# Designing a nanobody against an Ounavirinae phage protein

Target, a protein (possibly a single domain) from an unclassified Ounavirinae phage: MLSATEARLKSKAILESKYLGLQSEMQMSIDKAIENGDMTASIYGNFSSQGILHIEKVYTEAGYKVTKNSDLRGEKTITVNW

Starting binder, a 123-residue nanobody: QVQLVESGGGLAKPGGSLRLSCVATGTILNIILMGWYRQAPGKDRELVAEITRSGDTAYADSVKGRFTISRDDAKNAVYLQMSDLKSEDTAVYYCNILERLGPNPRRVVNNYWGQGTRVTVSS

Modelled complex:
């Protein structure tokens, strides 16, 4: 019988695998911001709702302040600040 | 190091006009999108107008037919012509420019904001 703890760990692993590319892009944006001495980093594009929630959760848990804005064409900017 | 400088705000009467300017102090190579946002006291910042690299424009419903966004690529500038001003247009107006850093990865951007210029519309 699968425990709830095991179920949560398996679900987390699936989400991390599914959005690894998106998270990698955010991490590259952060790395470039650090190289420039900035304390803000952004990615821009057409993201799924689940992808946005995943990035928000991951980076909020890591201590970043995460914000979003939408343009009038339906694309979004996801910004982290530290 | 890029900085955006807004100007052109001030006091206007209802029905009046103002022209906002935003000029970048530096080189921005691959602009995706330029826009104007506004924030009234106690309210969330809202997107008012945007213009793409190709010159396509879009506007919030509240300003359609009254405001016009334009750009001058030679000056790295974006403008907002505001006409038929109303009291609800009172806000601090912010310029925003998105720069794509490269084709790989294509989603990484520099997200530039100005410090804002105040527009007050009152009798």
């Amino acid at each position: 019988m699968l425990s709830a703890t095991e179920a949560r760990l398996k679900s987390k692993a699936i989400l991390e695998s599914k959005y690894l590319g998106l998270q990698s892009e955010m991490q590259m944006s952060i790395d470039k911001a650090i190289e420039n001495g900035d304390m803000t980093a952004s990615i821009y594009g057409n993201f799924s709702s689940q992808g946005i929630l995943h990035i928000e959760k991951v980076y909020t848990e890591a201590g970043y302040k995460v914000t979003k804005n939408s343009d009038l064409r339906g694309e979004k900017t996801i910004t982290v600040n530290w | 190091q890029v900085q955006l400088v807004e100007s052109g705000g001030g006091l206007a009467k209802p029905g009046g006009s103002l022209r906002l300017s935003c000029v970048a102090t530096g080189t921005i190579l691959n602009i995706i999108l330029m826009g104007w946002y506004r924030q009234a006291p106690g309210k969330d910042r809202e997107l008012v107008a945007e213009i793409t690299r190709s010159g396509d424009t879009a506007y919030a419903d509240s300003v359609k037919g009254r405001f016009t966004i334009s750009r001058d690529d030679a000056k790295n500038a974006v403008y907002l012509q505001m006409s038929d001003l109303k009291s609800e247009d009172t806000a601090v107006y912010y310029c925003n420019i998105l720069e794509r850093l490269g084709p790989n990865p294509r989603r990484v951007v520099n997200n530039y904001w100005g410090q804002g210029t105040r527009v007050t519309v009152s009798s």

The site spans a helical face (target L22 to N36), a strand (target S42 to G45) and a patch around target D71, L72 and R73. The binder's CDR3 runs along the strand and against the helix, while CDR2 and nearby framework residues cover the patch.

All structures and binding changes here are predictions of a computational model, not measurements. Numbering is sequential along each chain. Mutations are always in the binder, and each design builds on the parent sequence, meaning the best design so far.

## CDR3 along the helix and strand

Were the binder to take on R106Q and V108I, the predicted result would be essentially no change in binding. Position 106 stays peripheral, and isoleucine adds target E25 to valine's contact with target S29. However, binder P105 leaves target E25 and M28, and binder R107 loses its packing against target Y44, perhaps offsetting the gain. Neither mutation is kept.

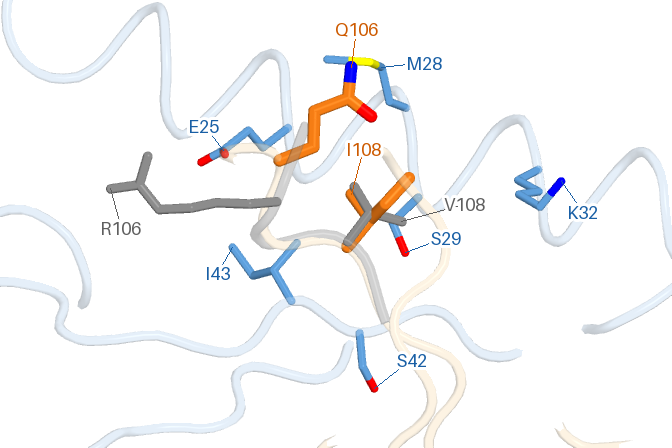
V108I and R106Q near target E25, M28 and S29, with old side chains gray, new ones orange and target residues blue. These views use one predicted model apiece and draw its polar contacts as dashes; the description keeps to bonds found in a majority of the models.

One would expect the T52Y, L98V and V109L variant, compared with the parent sequence, to bind far more weakly. Originally, binder T52 meets target R73, binder L98 meets target Y44, and binder V109 pairs its backbone with target S42. The variant cannot be placed reliably, so the cause is unresolved, and it is dropped.

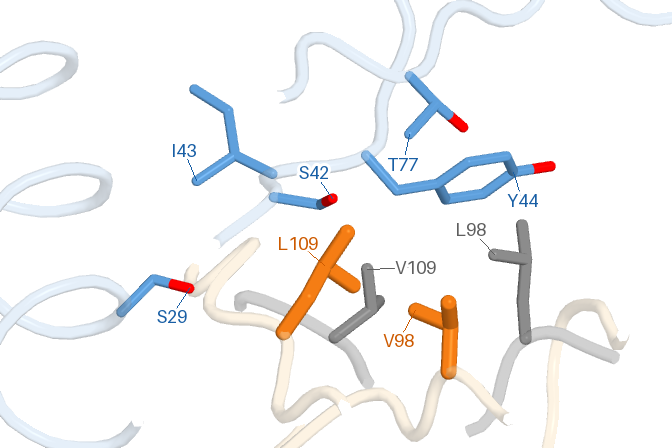
V109L and L98V beside target S42, I43 and Y44.

The M34A and R107Y variant's predicted grip is tighter than before. Position 34 makes no lasting target contact in either form. At 107, tyrosine gives up arginine's salt bridge to target E25, keeps the backbone bond to target Y44, and adds contacts with target L22, I43 and G45. The backbone of binder residues 106 to 108 now hydrogen-bonds to target E25. An aromatic ring plausibly suits this largely hydrophobic pocket, although M34A may also contribute. Both mutations carry forward.

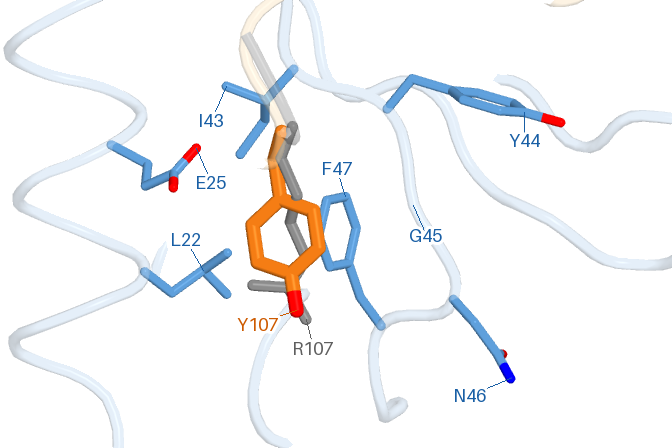
R107Y among target L22, E25, I43, Y44 and F47.

## Around target Y44 and S42

With L33K, D56N and L98Y, the binder's modelled hold is about unchanged. Lysine lies against target Y44 and D71 as leucine does, and position 56 still only grazes target R73. Tyrosine adds a hydrogen bond to target T77, while binder V109 loses contact with target I43. A new hydrogen bond need not bring a net gain, and the parent sequence stands.

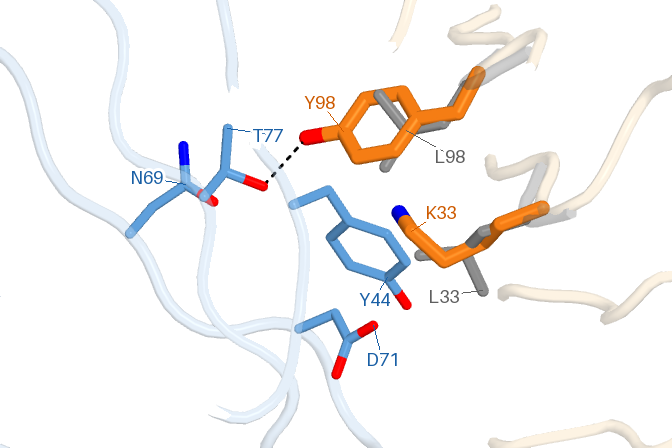
L98Y and L33K near target Y44, D71 and T77.

Were the binder to take on I32V and N110Y, the predicted result would be improved binding. The smaller valine still rests against target Y44. Position 110, previously without a stable contact, now brushes target N36. These small changes do not clearly explain the gain, but both mutations join the parent sequence.

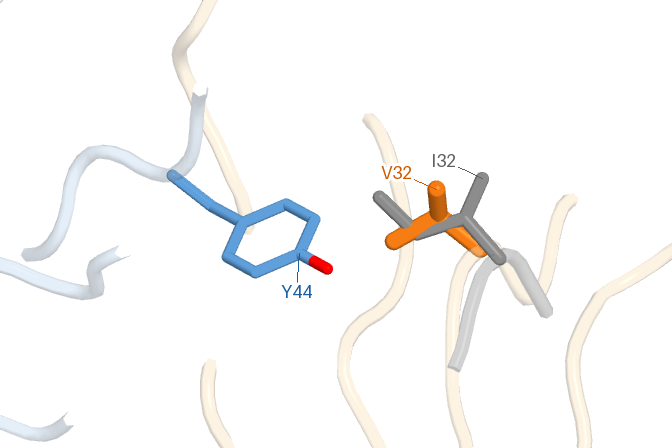
I32V beside target Y44.

One would expect the Y59F, L101V and N111S variant to bind more weakly than the parent sequence. Positions 59 and 101 keep their contacts with target L72 and K32, respectively. Serine loses asparagine's hydrogen bond to target S42, perhaps because it is shorter. Bonds from binder Y37 to target N69 and from binder V108 to target E25 also disappear. The design is set aside.

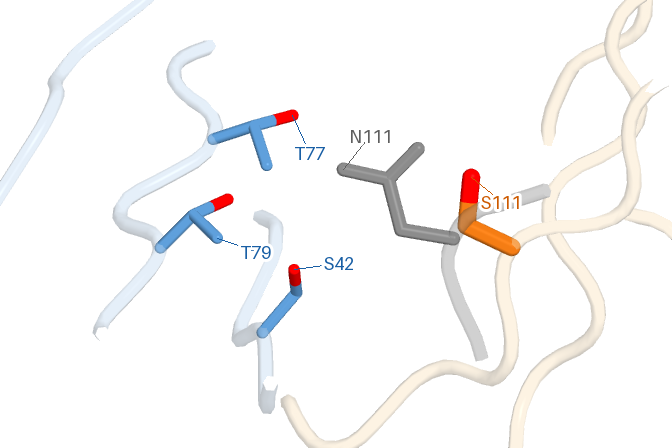
N111S near target S42, T77 and T79.

## The D71 patch and the strand

The E50L and L98F variant's predicted grip is far looser than before. Binder E50 sits near the like-charged target D71, so removing its charge might seem helpful, but it also hydrogen-bonds to the backbone of target L72, which a leucine side chain cannot do. Phenylalanine might separately disturb the fit against target Y44. Without a dependable modelled complex, neither explanation can be checked, and neither mutation is kept.

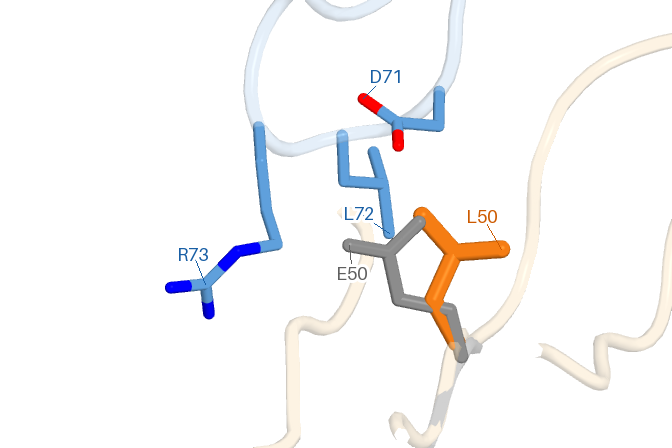
E50L near target D71, L72 and R73, with the variant laid onto the earlier design's pose.

With V32A, L33S and Y107F, the computed hold loosens greatly. Phenylalanine preserves tyrosine's contacts, and alanine still meets target Y44. Serine, however, only skims target Y44 and leaves target D71, while binder Y37 and V108 lose their hydrogen bonds. Thinner hydrophobic cover from CDR1 is a plausible cause, though it is not isolated. The parent sequence stays.

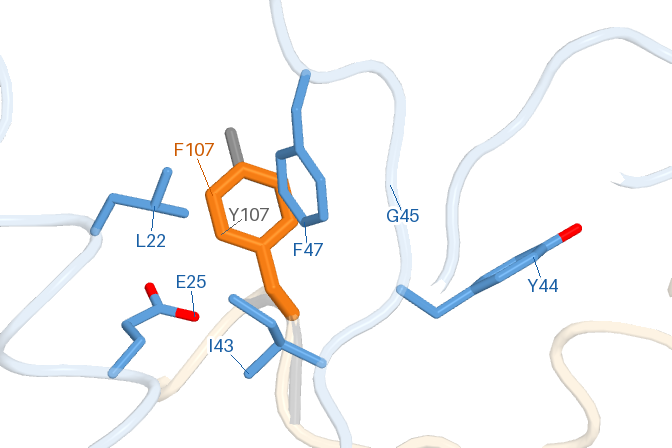
Y107F among target L22, I43, Y44 and F47.

Were the binder to take on R106K and N111H, the predicted result would be a large loss of binding. Lysine keeps the backbone bond to target E25, but histidine loses the bond to target S42 and makes only glancing contact. Binder Y37 also leaves target N69. A new salt bridge between binder D56 and target R73 apparently cannot compensate, and the design is dropped.

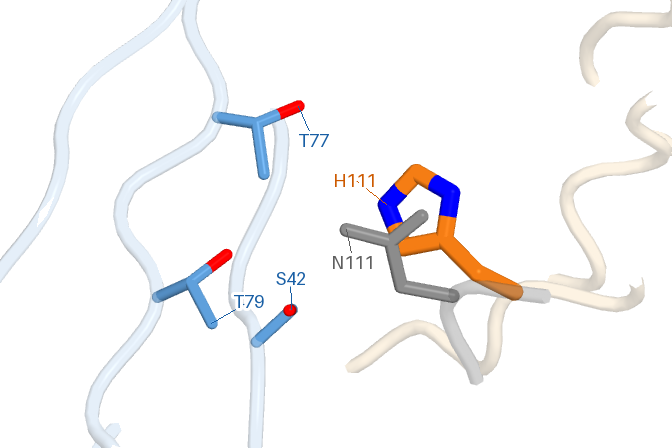
N111H near target S42, T77 and T79.

## The helix near target M28, and CDR2

One would expect the R53G and P105L variant to bind more weakly than the parent sequence. Position 53 has no persistent target contact either way, and leucine meets target M28 as proline does. Binder V108 gains packing against target E25, while binder Y37 loses packing against target N69. The contacts explain little, though both mutations could make their loops more flexible. The pair is not kept.

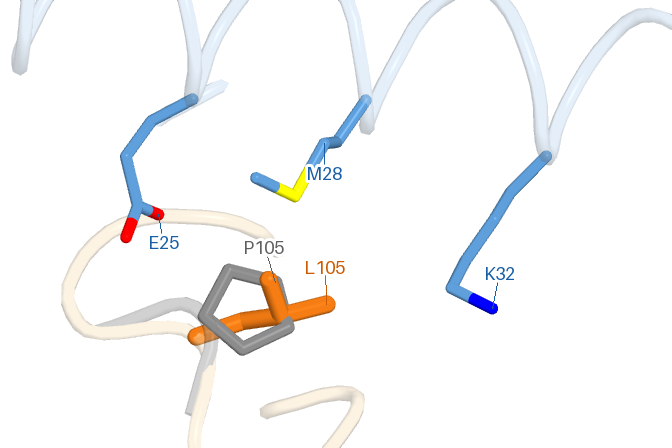
P105L beside target E25, M28 and K32.

The L98Q and P105Y variant's modelled grip is much looser than before. Tyrosine reaches target K32 as well as M28, and glutamine still touches target Y44, but binder Y37 parts from target N69. A polar amide may be a poorer partner than leucine for the target's ring, or the bulk at 105 may strain the loop. The parent sequence remains.

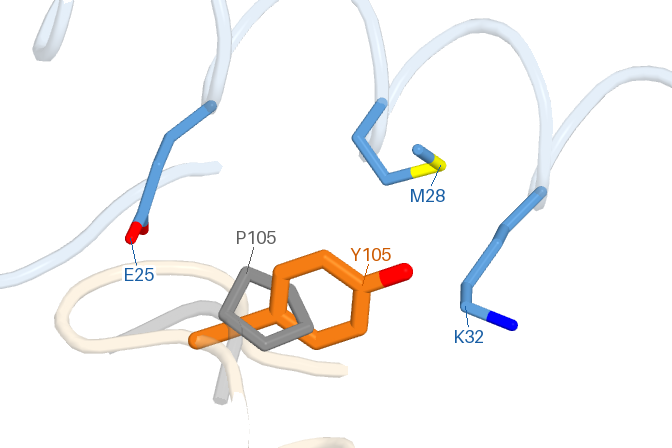
P105Y beside target E25, M28 and K32.

With T52W and V108F, the predicted hold loosens sharply. Threonine's contact with target R73 gives way to a broad tryptophan footprint including target Y44, N69, D71 and T77. Phenylalanine spreads from target S29 to M28 and K32. The binder shifts, and its L33 loses target Y44 and D71, suggesting that the original fit cannot accommodate this much bulk. Both mutations are discarded.

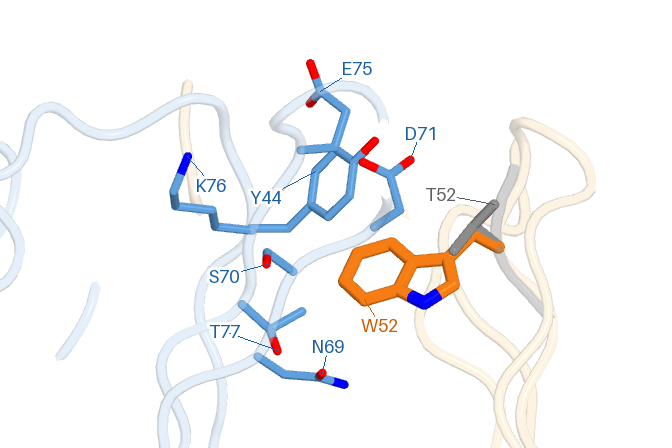
T52W near target Y44, N69, D71 and T77, with the old binder laid onto the new pose.

Were the binder to take on P105L, R106E and V108A, the predicted result would be an improvement in binding. Leucine touches target E25 as well as M28, glutamate keeps the backbone bond to target E25, and alanine rests against target E25 instead of S29. Further along, the backbone of binder V109 bonds to target S29, and binder Y110 settles against target K32 and N36. The smaller residue at 108 may let the loop approach the helix.

The gain comes although binder Y37 loses target N69 and binder L33 loses target D71, so those contacts appear dispensable. P105L has now appeared in both a loss and a gain, a warning against judging one mutation by its group. All three carry forward.

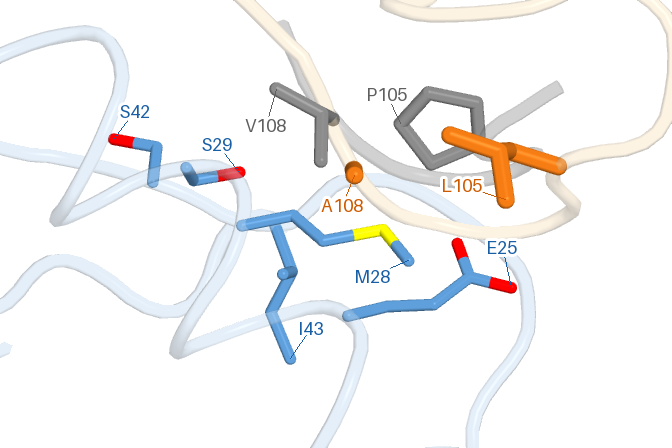
V108A and P105L near target E25, M28 and S29.

## The helix end around target K32, N36 and D38

One would expect the L98N, L101F and Y110N variant to bind far more weakly than the parent sequence. In the parent, binder L98 covers target Y44, binder L101 meets target K32, and binder Y110 hydrogen-bonds to target N36 and D38. The two asparagines would offer less reach and nonpolar surface, but no trustworthy pose emerges to confirm this. The design is dropped.

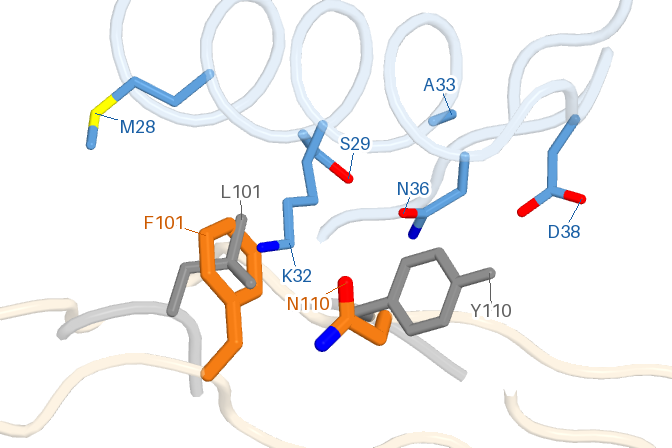
Y110N and L101F near target K32, N36 and D38.

The L98Y, Y107H and Y110M variant's computed grip is looser than before. Tyrosine at 98 again bonds to target T77, and histidine retains the pocket contacts. Histidine also gains a bond to the backbone of target Y44, while binder R100 loses one. Methionine keeps only target K32, so the missing bonds to target N36 and D38 may contribute to the loss. The parent sequence stands.

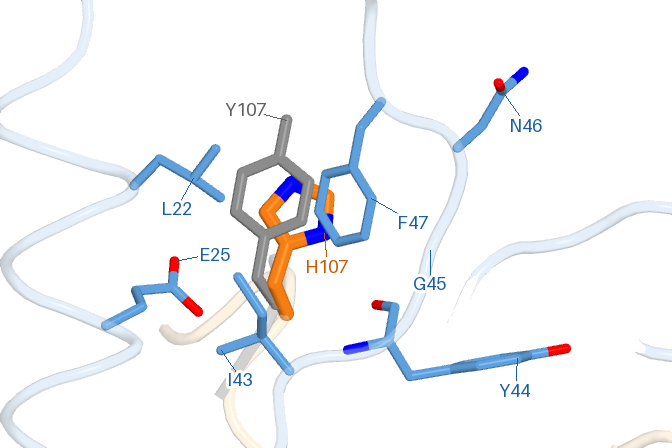
Y107H among target L22, E25, Y44 and F47.

With L98A, L101K and Y110F, the predicted hold loosens greatly. Alanine offers target Y44 less surface, lysine brings a like charge toward target K32, and phenylalanine lacks the hydroxyl for hydrogen bonding near target N36 and D38. These remain inferences, since the variant's placement is uncertain. It is not kept.

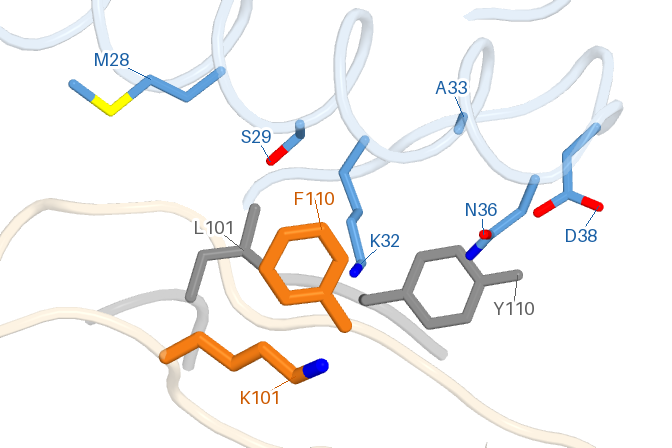
Y110F and L101K near target K32, N36 and D38, with the variant laid onto the earlier design's pose.

## The whole interface

The best design carries I32V, M34A, P105L, R106E, R107Y, V108A and N110Y. It is predicted to bind far better than the start, with a confidently modelled interface.

Final sequence: QVQLVESGGGLAKPGGSLRLSCVATGTILNIVLAGWYRQAPGKDRELVAEITRSGDTAYADSVKGRFTISRDDAKNAVYLQMSDLKSEDTAVYYCNILERLGPNLEYAVYNYWGQGTRVTVSS

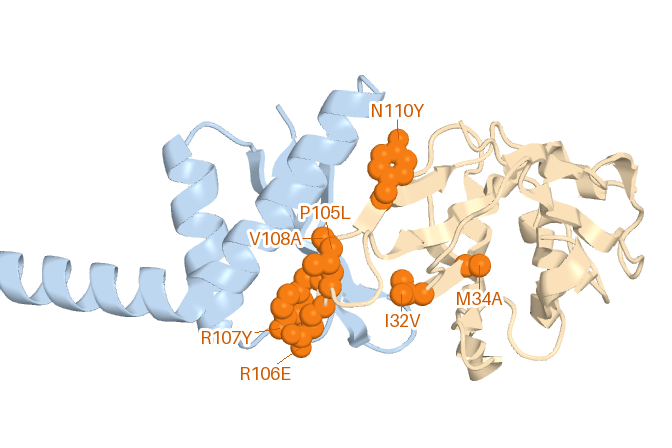
The final complex, with the target pale blue, the binder pale orange and side chains that differ from the start as orange spheres.

Because every design changes several residues, preferences at single positions are inferred. The predictions favor a CDR3 that hydrogen-bonds through its backbone to target E25, S29 and Y44. They favor tyrosine at binder 107 for the pocket of target L22, I43 and F47, a small residue at binder 108, and tyrosine at binder 110 to reach target N36 and D38.

They also favor aliphatic side chains at binder 32, 33, 98 and 109 around target Y44, although lysine at 33 with tyrosine at 98 is tolerated in one design. Leucines at binder 101 and 105 line the helix, while binder E50 and T52 hold the patch around target R73. The changes to avoid, by these predictions, are large aromatics at binder 52 and 108 together, small side chains around target Y44, and removal of the hydrogen-bonding groups at binder 50 and 110 or of the asparagine at binder 111.